A helical minibinder against Cas4

The starting design is a 63-residue minibinder that lies against an archaeal Cas4, a CRISPR-associated exonuclease, mainly through its first and third helices. All structures and binding effects described here come from computation rather than measurement.

Target sequence: MVLSQKVIFTGTQINYYFVCKTKLWFFSHFIAMESKSDVVKIGKLIHETSYTRKSDRGVIIDDRIGIDFIERNGRIIIHEVKKSNRLEKAHQYQLYYYMYYLKRVKGIDNVAGELNYPKMRKKVYLSLNKDIEMELEKIMKDINRIVSMPYPPPPERKTICRKCSYYDLCWV

Starting binder sequence: QLERLKREAFRFAEIFSLLEGLSLEEKRRVLAEFGIADPDELRRRTRATMRAWHRAYAEEQAQ

A model of the two together, with the target as the first chain:
């Protein structure tokens, strides 16, 4: 599927694809129902009072992509800081997706990515190439397949499950 | 009945997402807005709904 002007996915959906396909399924169905949900309305009120003030640094593009970026020498660098590199592939592909979106949908070719893991004293620099773009397109097709399932994929027990918001939906 | 259970499961999942990262005191405050007494009640109702939904879905697939 070729990406059109309408963004098919959020960066969070790309991230969850690598983290847990069951979590991806649950999350994707939430955003489809979000506009009328009283939970979302209450969450917005809580957000406005204090709990999500950190997200004020981000730029939200087309109501789907929230990014933090800097400009260096006429080049846009999408920048993310993470506490741990345990989920580095998920972090990388989320940034690749933002770069892909800016390139293919907004027509901005000169974009790179930077992941910063300060506790690890590690920075990862990211550039798109055709192989990454092809992999992203395969991932987006697979996300569509997963989200279209009438019931969530069977969960796999992982160490991250204990901190997952959906723990009690999976482990009954 | 299957659609009702699915909607109920989604509602609980949304609430869990809203509670992420909150302290126990903060969770109780938020849950009060939904008429839920505490996190234990939320957990019990969620697990019951998920078991019922799984059962209903499995029965429909056995057709």
């Amino acid at each position: 599927m070729v990406l059109s002007q309408k963004v098919i996915f959020t960066g969070t959906q790309i991230n969850y694809y690598f983290v847990c396909k069951t979590k991806l399924w649950f999350f994707s169905h939430f955003i489809a129902m979000e506009s009328k949900s009283d939970v979302v309305k209450i969450g917005k009120l809580i957000h406005e009072t204090s709990y999500t003030r950190k997200s004020d640094r981000g730029v939200i593009i087309d109501d789907r992509i929230g990014i933090d970026f800097i400009e260096r020498n006429g080049r846009i660098i999408i920048h993310e800081v993470k506490k741990s590199n345990r989920l580095e592939k998920a972090h990388q592909y989320q940034l690749y997706y933002y770069m892909y979106y800016l390139k293919r949908v907004k027509g901005i070719d000169n974009v790179a990515g930077e992941l910063n893991y300060p506790k690890m004293r590690k920075k990862v620099y990211l550039s798109l190439n055709k192989d990454i773009e092809m992999e992203l397109e395969k991932i987006m097709k697979d996300i569509n397949r997963i989200v279209s399932m009438p019931y969530p994929p069977p969960p796999e027990r992982k160490t991250i499950c204990r901190k997952c918001s959906y723990y009690d939906l999976c482990w009954v | 009945q299957l659609e009702r259970l699915k909607r109920e499961a989604f509602r609980f999942a949304e609430i869990f997402s809203l509670l992420e990262g909150l302290s126990l005191e903060e969770k109780r405050r938020v849950l009060a807005e939904f008429g839920i007494a505490d996190p234990d009640e939320l957990r019990r109702r969620t697990r019951a709904t998920m078991r019922a939904w799984h059962r209903a879905y499995a029965e429909e697939q056995a057709q």

Binder helix 1 covers the target's helical surface around W25 and F30, while helix 2 touches target V39, I42 and I46. Helix 3 runs from target D168, L169 and V172 to the loop holding target Y151. Each design mutates one binder residue in the reference, the best design so far.

The first design makes F34H in helix 2, where phenylalanine rests against target V39 and I42. F34H is predicted to be neutral for binding, so the reference stays. Histidine finds no steady partner, which suggests that this hydrophobic contact contributes little.

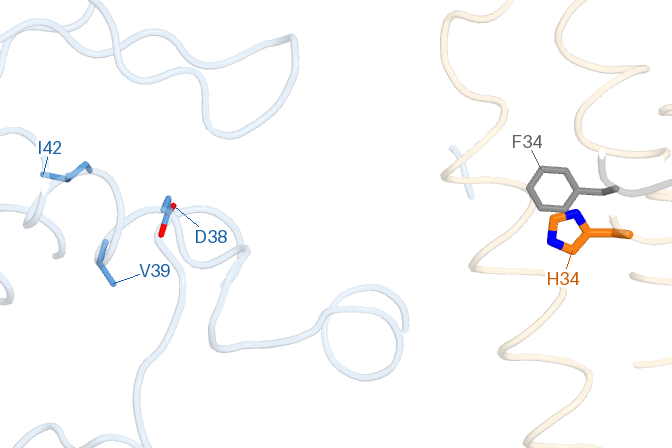
F34H beside target D38, V39 and I42, with the old side chain gray, the new one orange and target residues blue. Only one of the repeated predictions is pictured each time, with dashes for its possible hydrogen bonds; the text follows the consensus of the predictions, so the two can differ.

F16H changes a helix 1 phenylalanine that lies against target D168 and L169. In the model it appears beneficial to binding, and it is carried forward. Histidine keeps both contacts, and binder M50 gains target F26. A more polar ring may be a better neighbor for the aspartate.

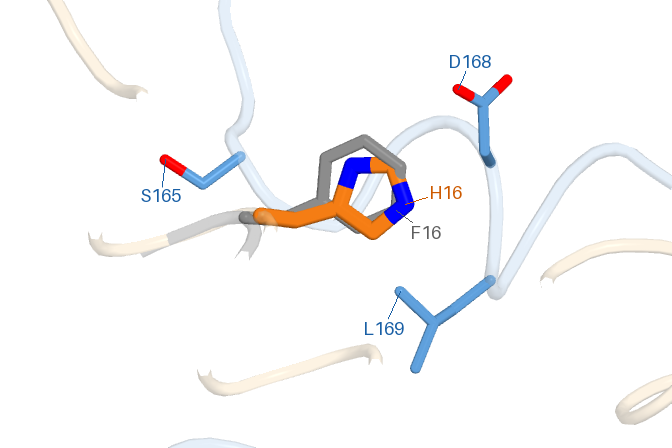
F16H beside target S165, D168 and L169.

H16Q replaces that histidine, still against target D168 and L169, with glutamine. What this variant does to predicted binding, relative to the reference, is reduce it greatly. Glutamine only grazes target S165, and binder S17 loses its hydrogen bond to target Y166. Polarity alone seems insufficient here, and a flat ring may matter.

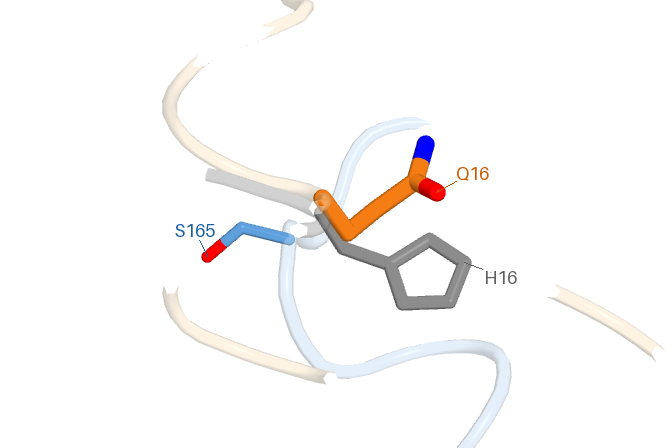
H16Q near target S165, with the old binder laid onto the new pose.

On helix 3, H54F replaces a histidine that touches and hydrogen-bonds to target Y151. H54F is predicted to be strongly unfavorable for binding. Phenylalanine meets target P152 instead, and its inability to form the hydrogen bond is the likely cost.

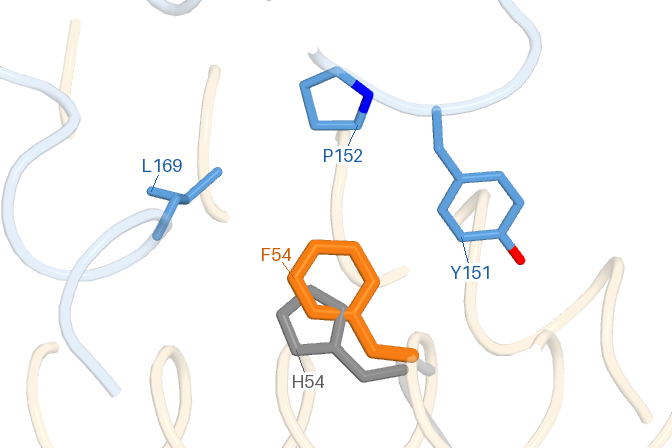
H54F near target Y151, P152 and L169, with the old binder overlaid.

R47Y alters an arginine that forms a salt bridge with target D168, hydrogen-bonds to the backbone of target W171 and touches target V172. It appears highly detrimental to modelled binding. The binder adopts a different pose, with tyrosine against target F26 and L169 and bonded to the latter's backbone. The bulky ring probably does not fit the original arrangement.

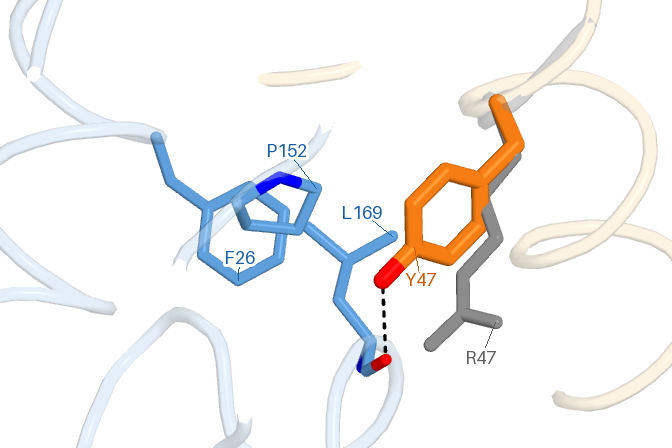
R47Y near target F26, P152 and L169, with the old binder overlaid.

R51V shortens an arginine that leans on target V172. Its computed effect on binding, relative to the reference, is to reduce it. Valine still reaches that residue, but binder M50 no longer does, and binder S17 and R47 lose hydrogen bonds. Valine branches close to the backbone, which may suit this helix poorly.

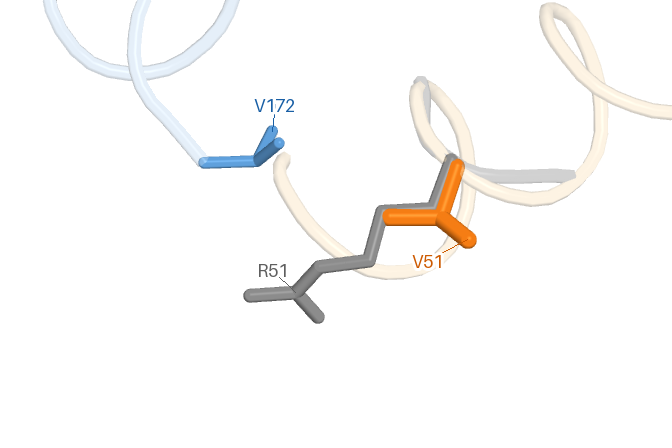
R51V beside target V172, with the old binder overlaid.

R43H changes an arginine lying against target D168. The mutation is predicted to be unfavorable for binding. Histidine keeps the contact and hydrogen-bonds to the aspartate, but binder R47 loses its bond to target W171. The shorter side chain may gain its bond at the expense of the fit nearby.

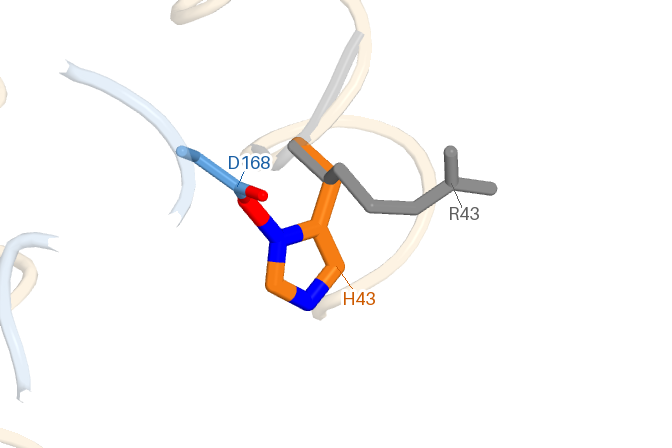
R43H beside target D168, with the old binder overlaid.

Back on helix 1, F10I replaces a ring that, in the reference, touches target W25 and H29. It appears beneficial to predicted binding and joins F16H in the reference. Isoleucine keeps both partners and adds target F30 and M33, while binder K6, A13 and S17 gain contacts with target aromatics. A smaller hydrophobic side chain plausibly lets the helix settle closer.

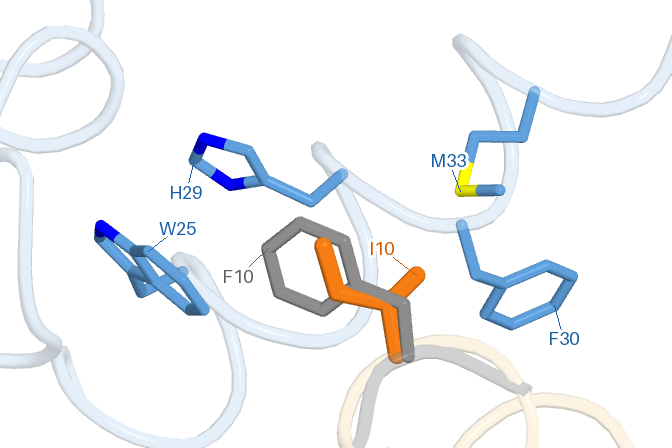
F10I among target W25, H29, F30 and M33, with the old binder overlaid.

S17I replaces a serine that touches target F30 and hydrogen-bonds to target Y166. What this variant does to computed binding is weaken it. Isoleucine rests on the tyrosine but cannot bond to it, suggesting that this site needs a polar group.

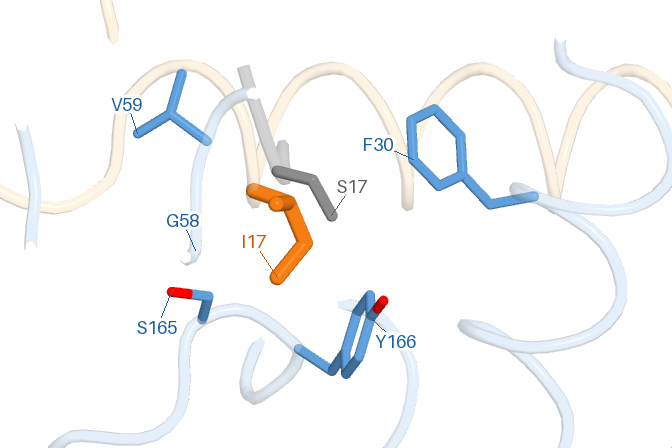
S17I with target F30, S165 and Y166 among its neighbors.

R47E reverses the charge of the arginine that bonds to the backbone of target W171 and touches target V172. R47E is predicted to be neutral for binding and is not kept. Glutamate retains the valine contact but sits near the like charge of target D168. Positive charge therefore seems dispensable here.

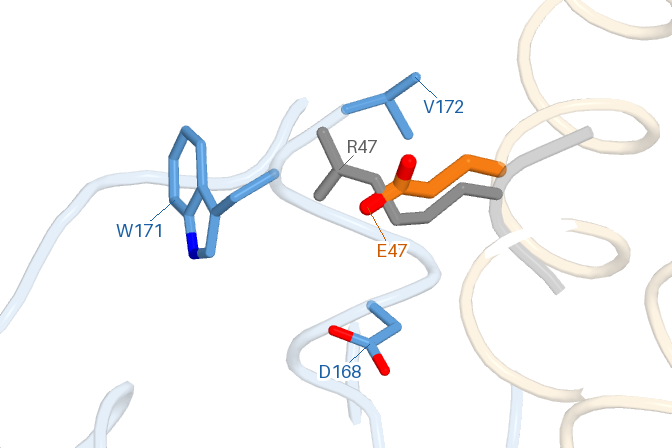
R47E beside target D168, W171 and V172.

R47L puts leucine in place of the same arginine, next to target W171 and V172. In the model it appears severely detrimental to binding. The binder cannot be placed reliably, so no contacts explain the result. Taken together, the variants suggest that position 47 prefers a flexible, charged side chain to a largely hydrophobic one.

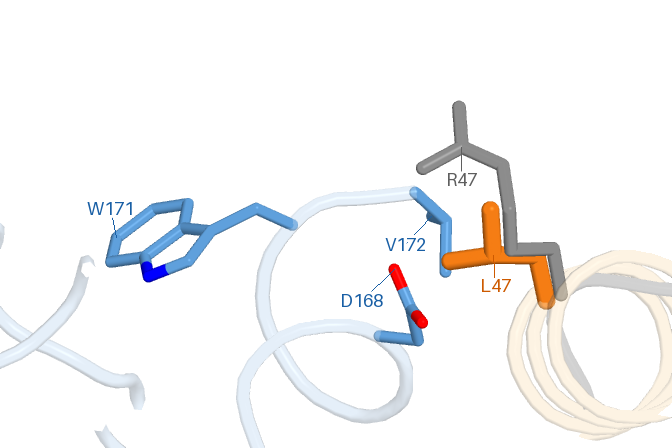
R47L laid onto the earlier design's pose, near target D168, W171 and V172.

E14M removes a glutamate that touches target F30 and V39 and hydrogen-bonds to target S37. What it does to predicted binding is essentially nothing. Methionine lies against target F30, M33 and I42, while binder L18 and F34 lose target V39. The gains and losses may simply cancel.

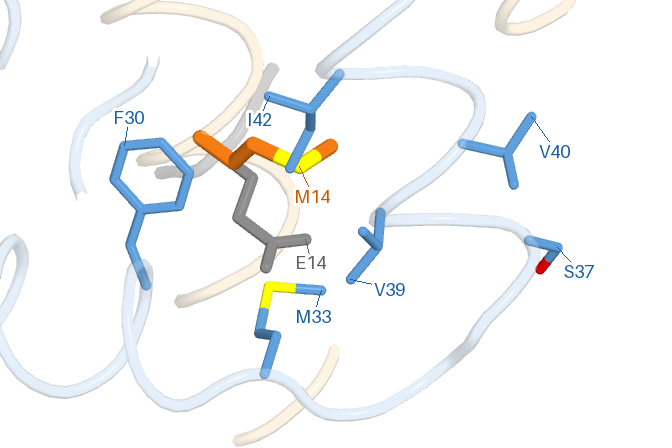
E14M with target F30, M33, S37, V39 and I42 nearby.

Y57H exchanges a ring that rests on target Y151, toward the end of helix 3. Y57H is computed to be neutral for binding. Histidine keeps the same partner, so either ring seems adequate at this edge of the interface.

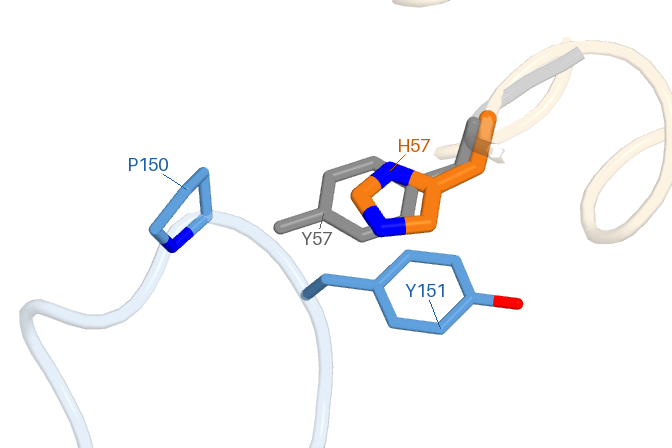
Y57H beside target P150 and Y151.

E20L changes a loop glutamate that hydrogen-bonds to target S165. It appears inconsequential for modelled binding. Leucine merely brushes the serine, so the bond is probably worth little, as is common where water competes for polar groups.

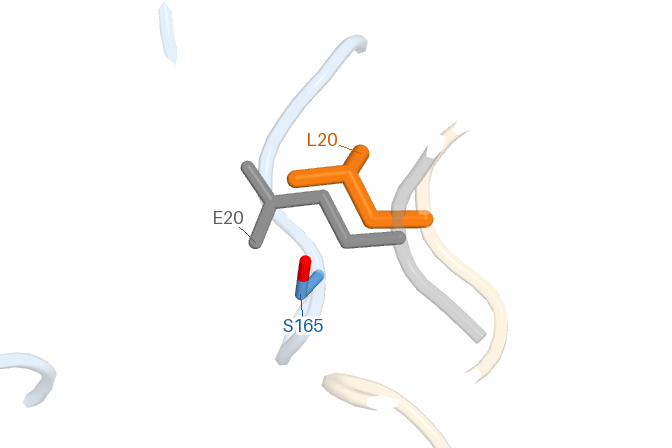
E20L beside target S165.

R51M returns to the arginine leaning on target V172. Relative to the reference, this variant leaves predicted binding essentially unchanged. Methionine makes no lasting target contact. Since valine keeps contact yet fares worse, a long, helix-friendly side chain may matter more here than the contact itself.

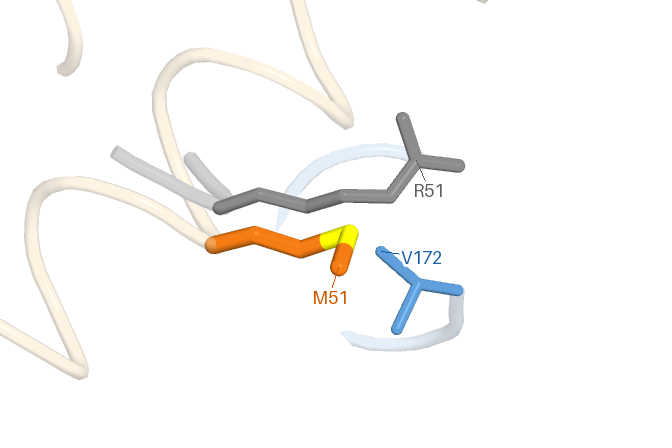
R51M near target V172.

W53Y alters a tryptophan nestled among target W25, F26, Y151 and P152. W53Y is predicted to be neutral for binding. Tyrosine gives up target F26 but keeps the others and hydrogen-bonds to the backbone of target P150, which may compensate for its smaller ring.

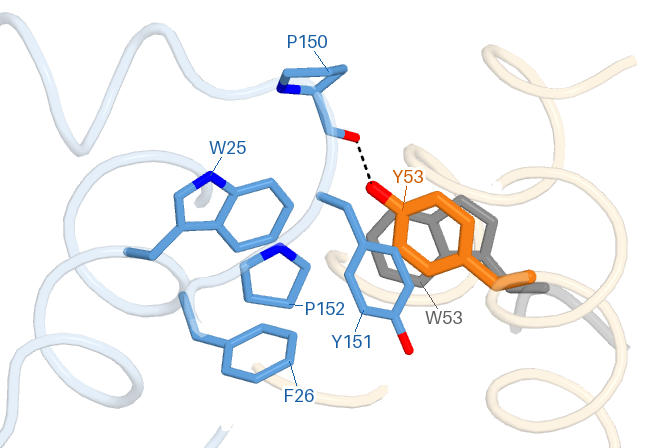
W53Y among target W25, F26, P150, Y151 and P152.

M50W enlarges a methionine that sits against target F26, L169 and V172. It appears detrimental to computed binding. Tryptophan trades target V172 for P152 and bonds to the backbone of target L169, but the pose shifts, and binder I10 loses target W25 and H29. The extra bulk likely displaces helix 1.

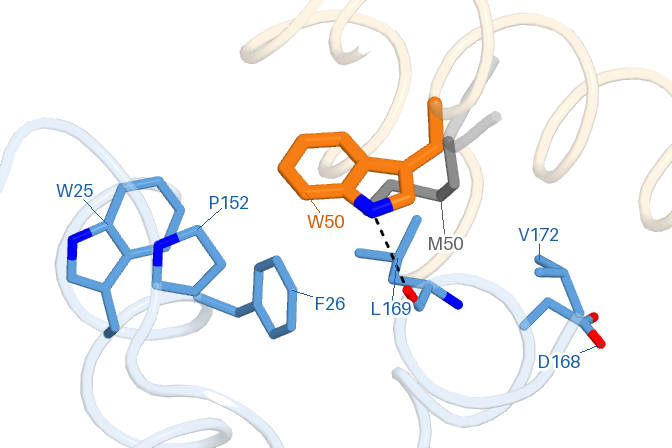
M50W with target F26, P152, L169 and V172 nearby.

S17H revisits the serine that touches target F30 and bonds to target Y166. What this variant does to predicted binding is improve it, and it becomes the reference. Histidine keeps the hydrogen bond while lying against target F27, F30 and Y166. Binder H16 loses target L169 but bonds to the backbone of target S165. Unlike isoleucine, histidine offers both a ring and a polar group, which probably suits this aromatic site.

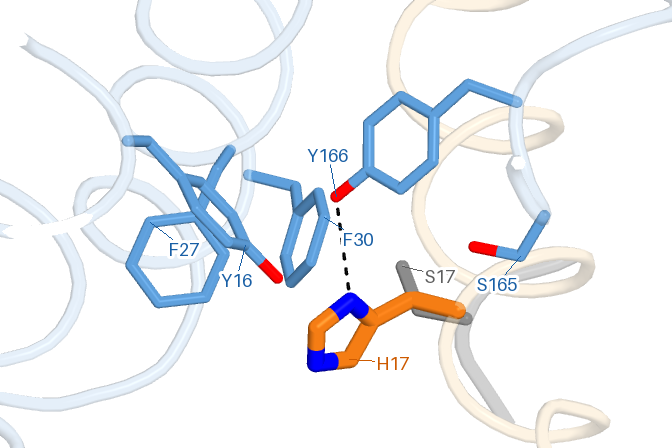
S17H among target Y16, F27, F30, S165 and Y166.

The best design overall carries F10I, F16H and S17H. It is predicted to bind far better than the start, and its interface is modelled with confidence.

Final binder sequence: QLERLKREAIRFAEIHHLLEGLSLEEKRRVLAEFGIADPDELRRRTRATMRAWHRAYAEEQAQ

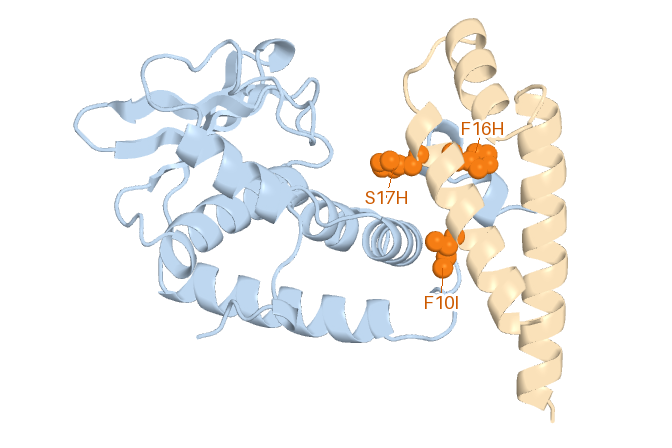
The final complex, with the target pale blue, the binder pale orange and side chains that differ from the start as orange spheres.

Against this target, the predictions favor an interface carried by binder helices 1 and 3. On helix 1, they favor a compact hydrophobic residue at position 10 and polar rings at 16 and 17, bonded to target S165 and Y166. On helix 3, they favor arginine at 43 beside target D168, a flexible charged residue at 47, methionine at 50, a long side chain at 51, an aromatic at 53 and a hydrogen-bonding histidine at 54 for target Y151.

Binder positions 14, 20, 34 and 57 each tolerate the substitution tried. The changes to avoid, by these predictions, are isoleucine at 17, histidine at 43, tryptophan at 50 and valine at 51, and above all glutamine at 16, tyrosine or leucine at 47 and phenylalanine at 54.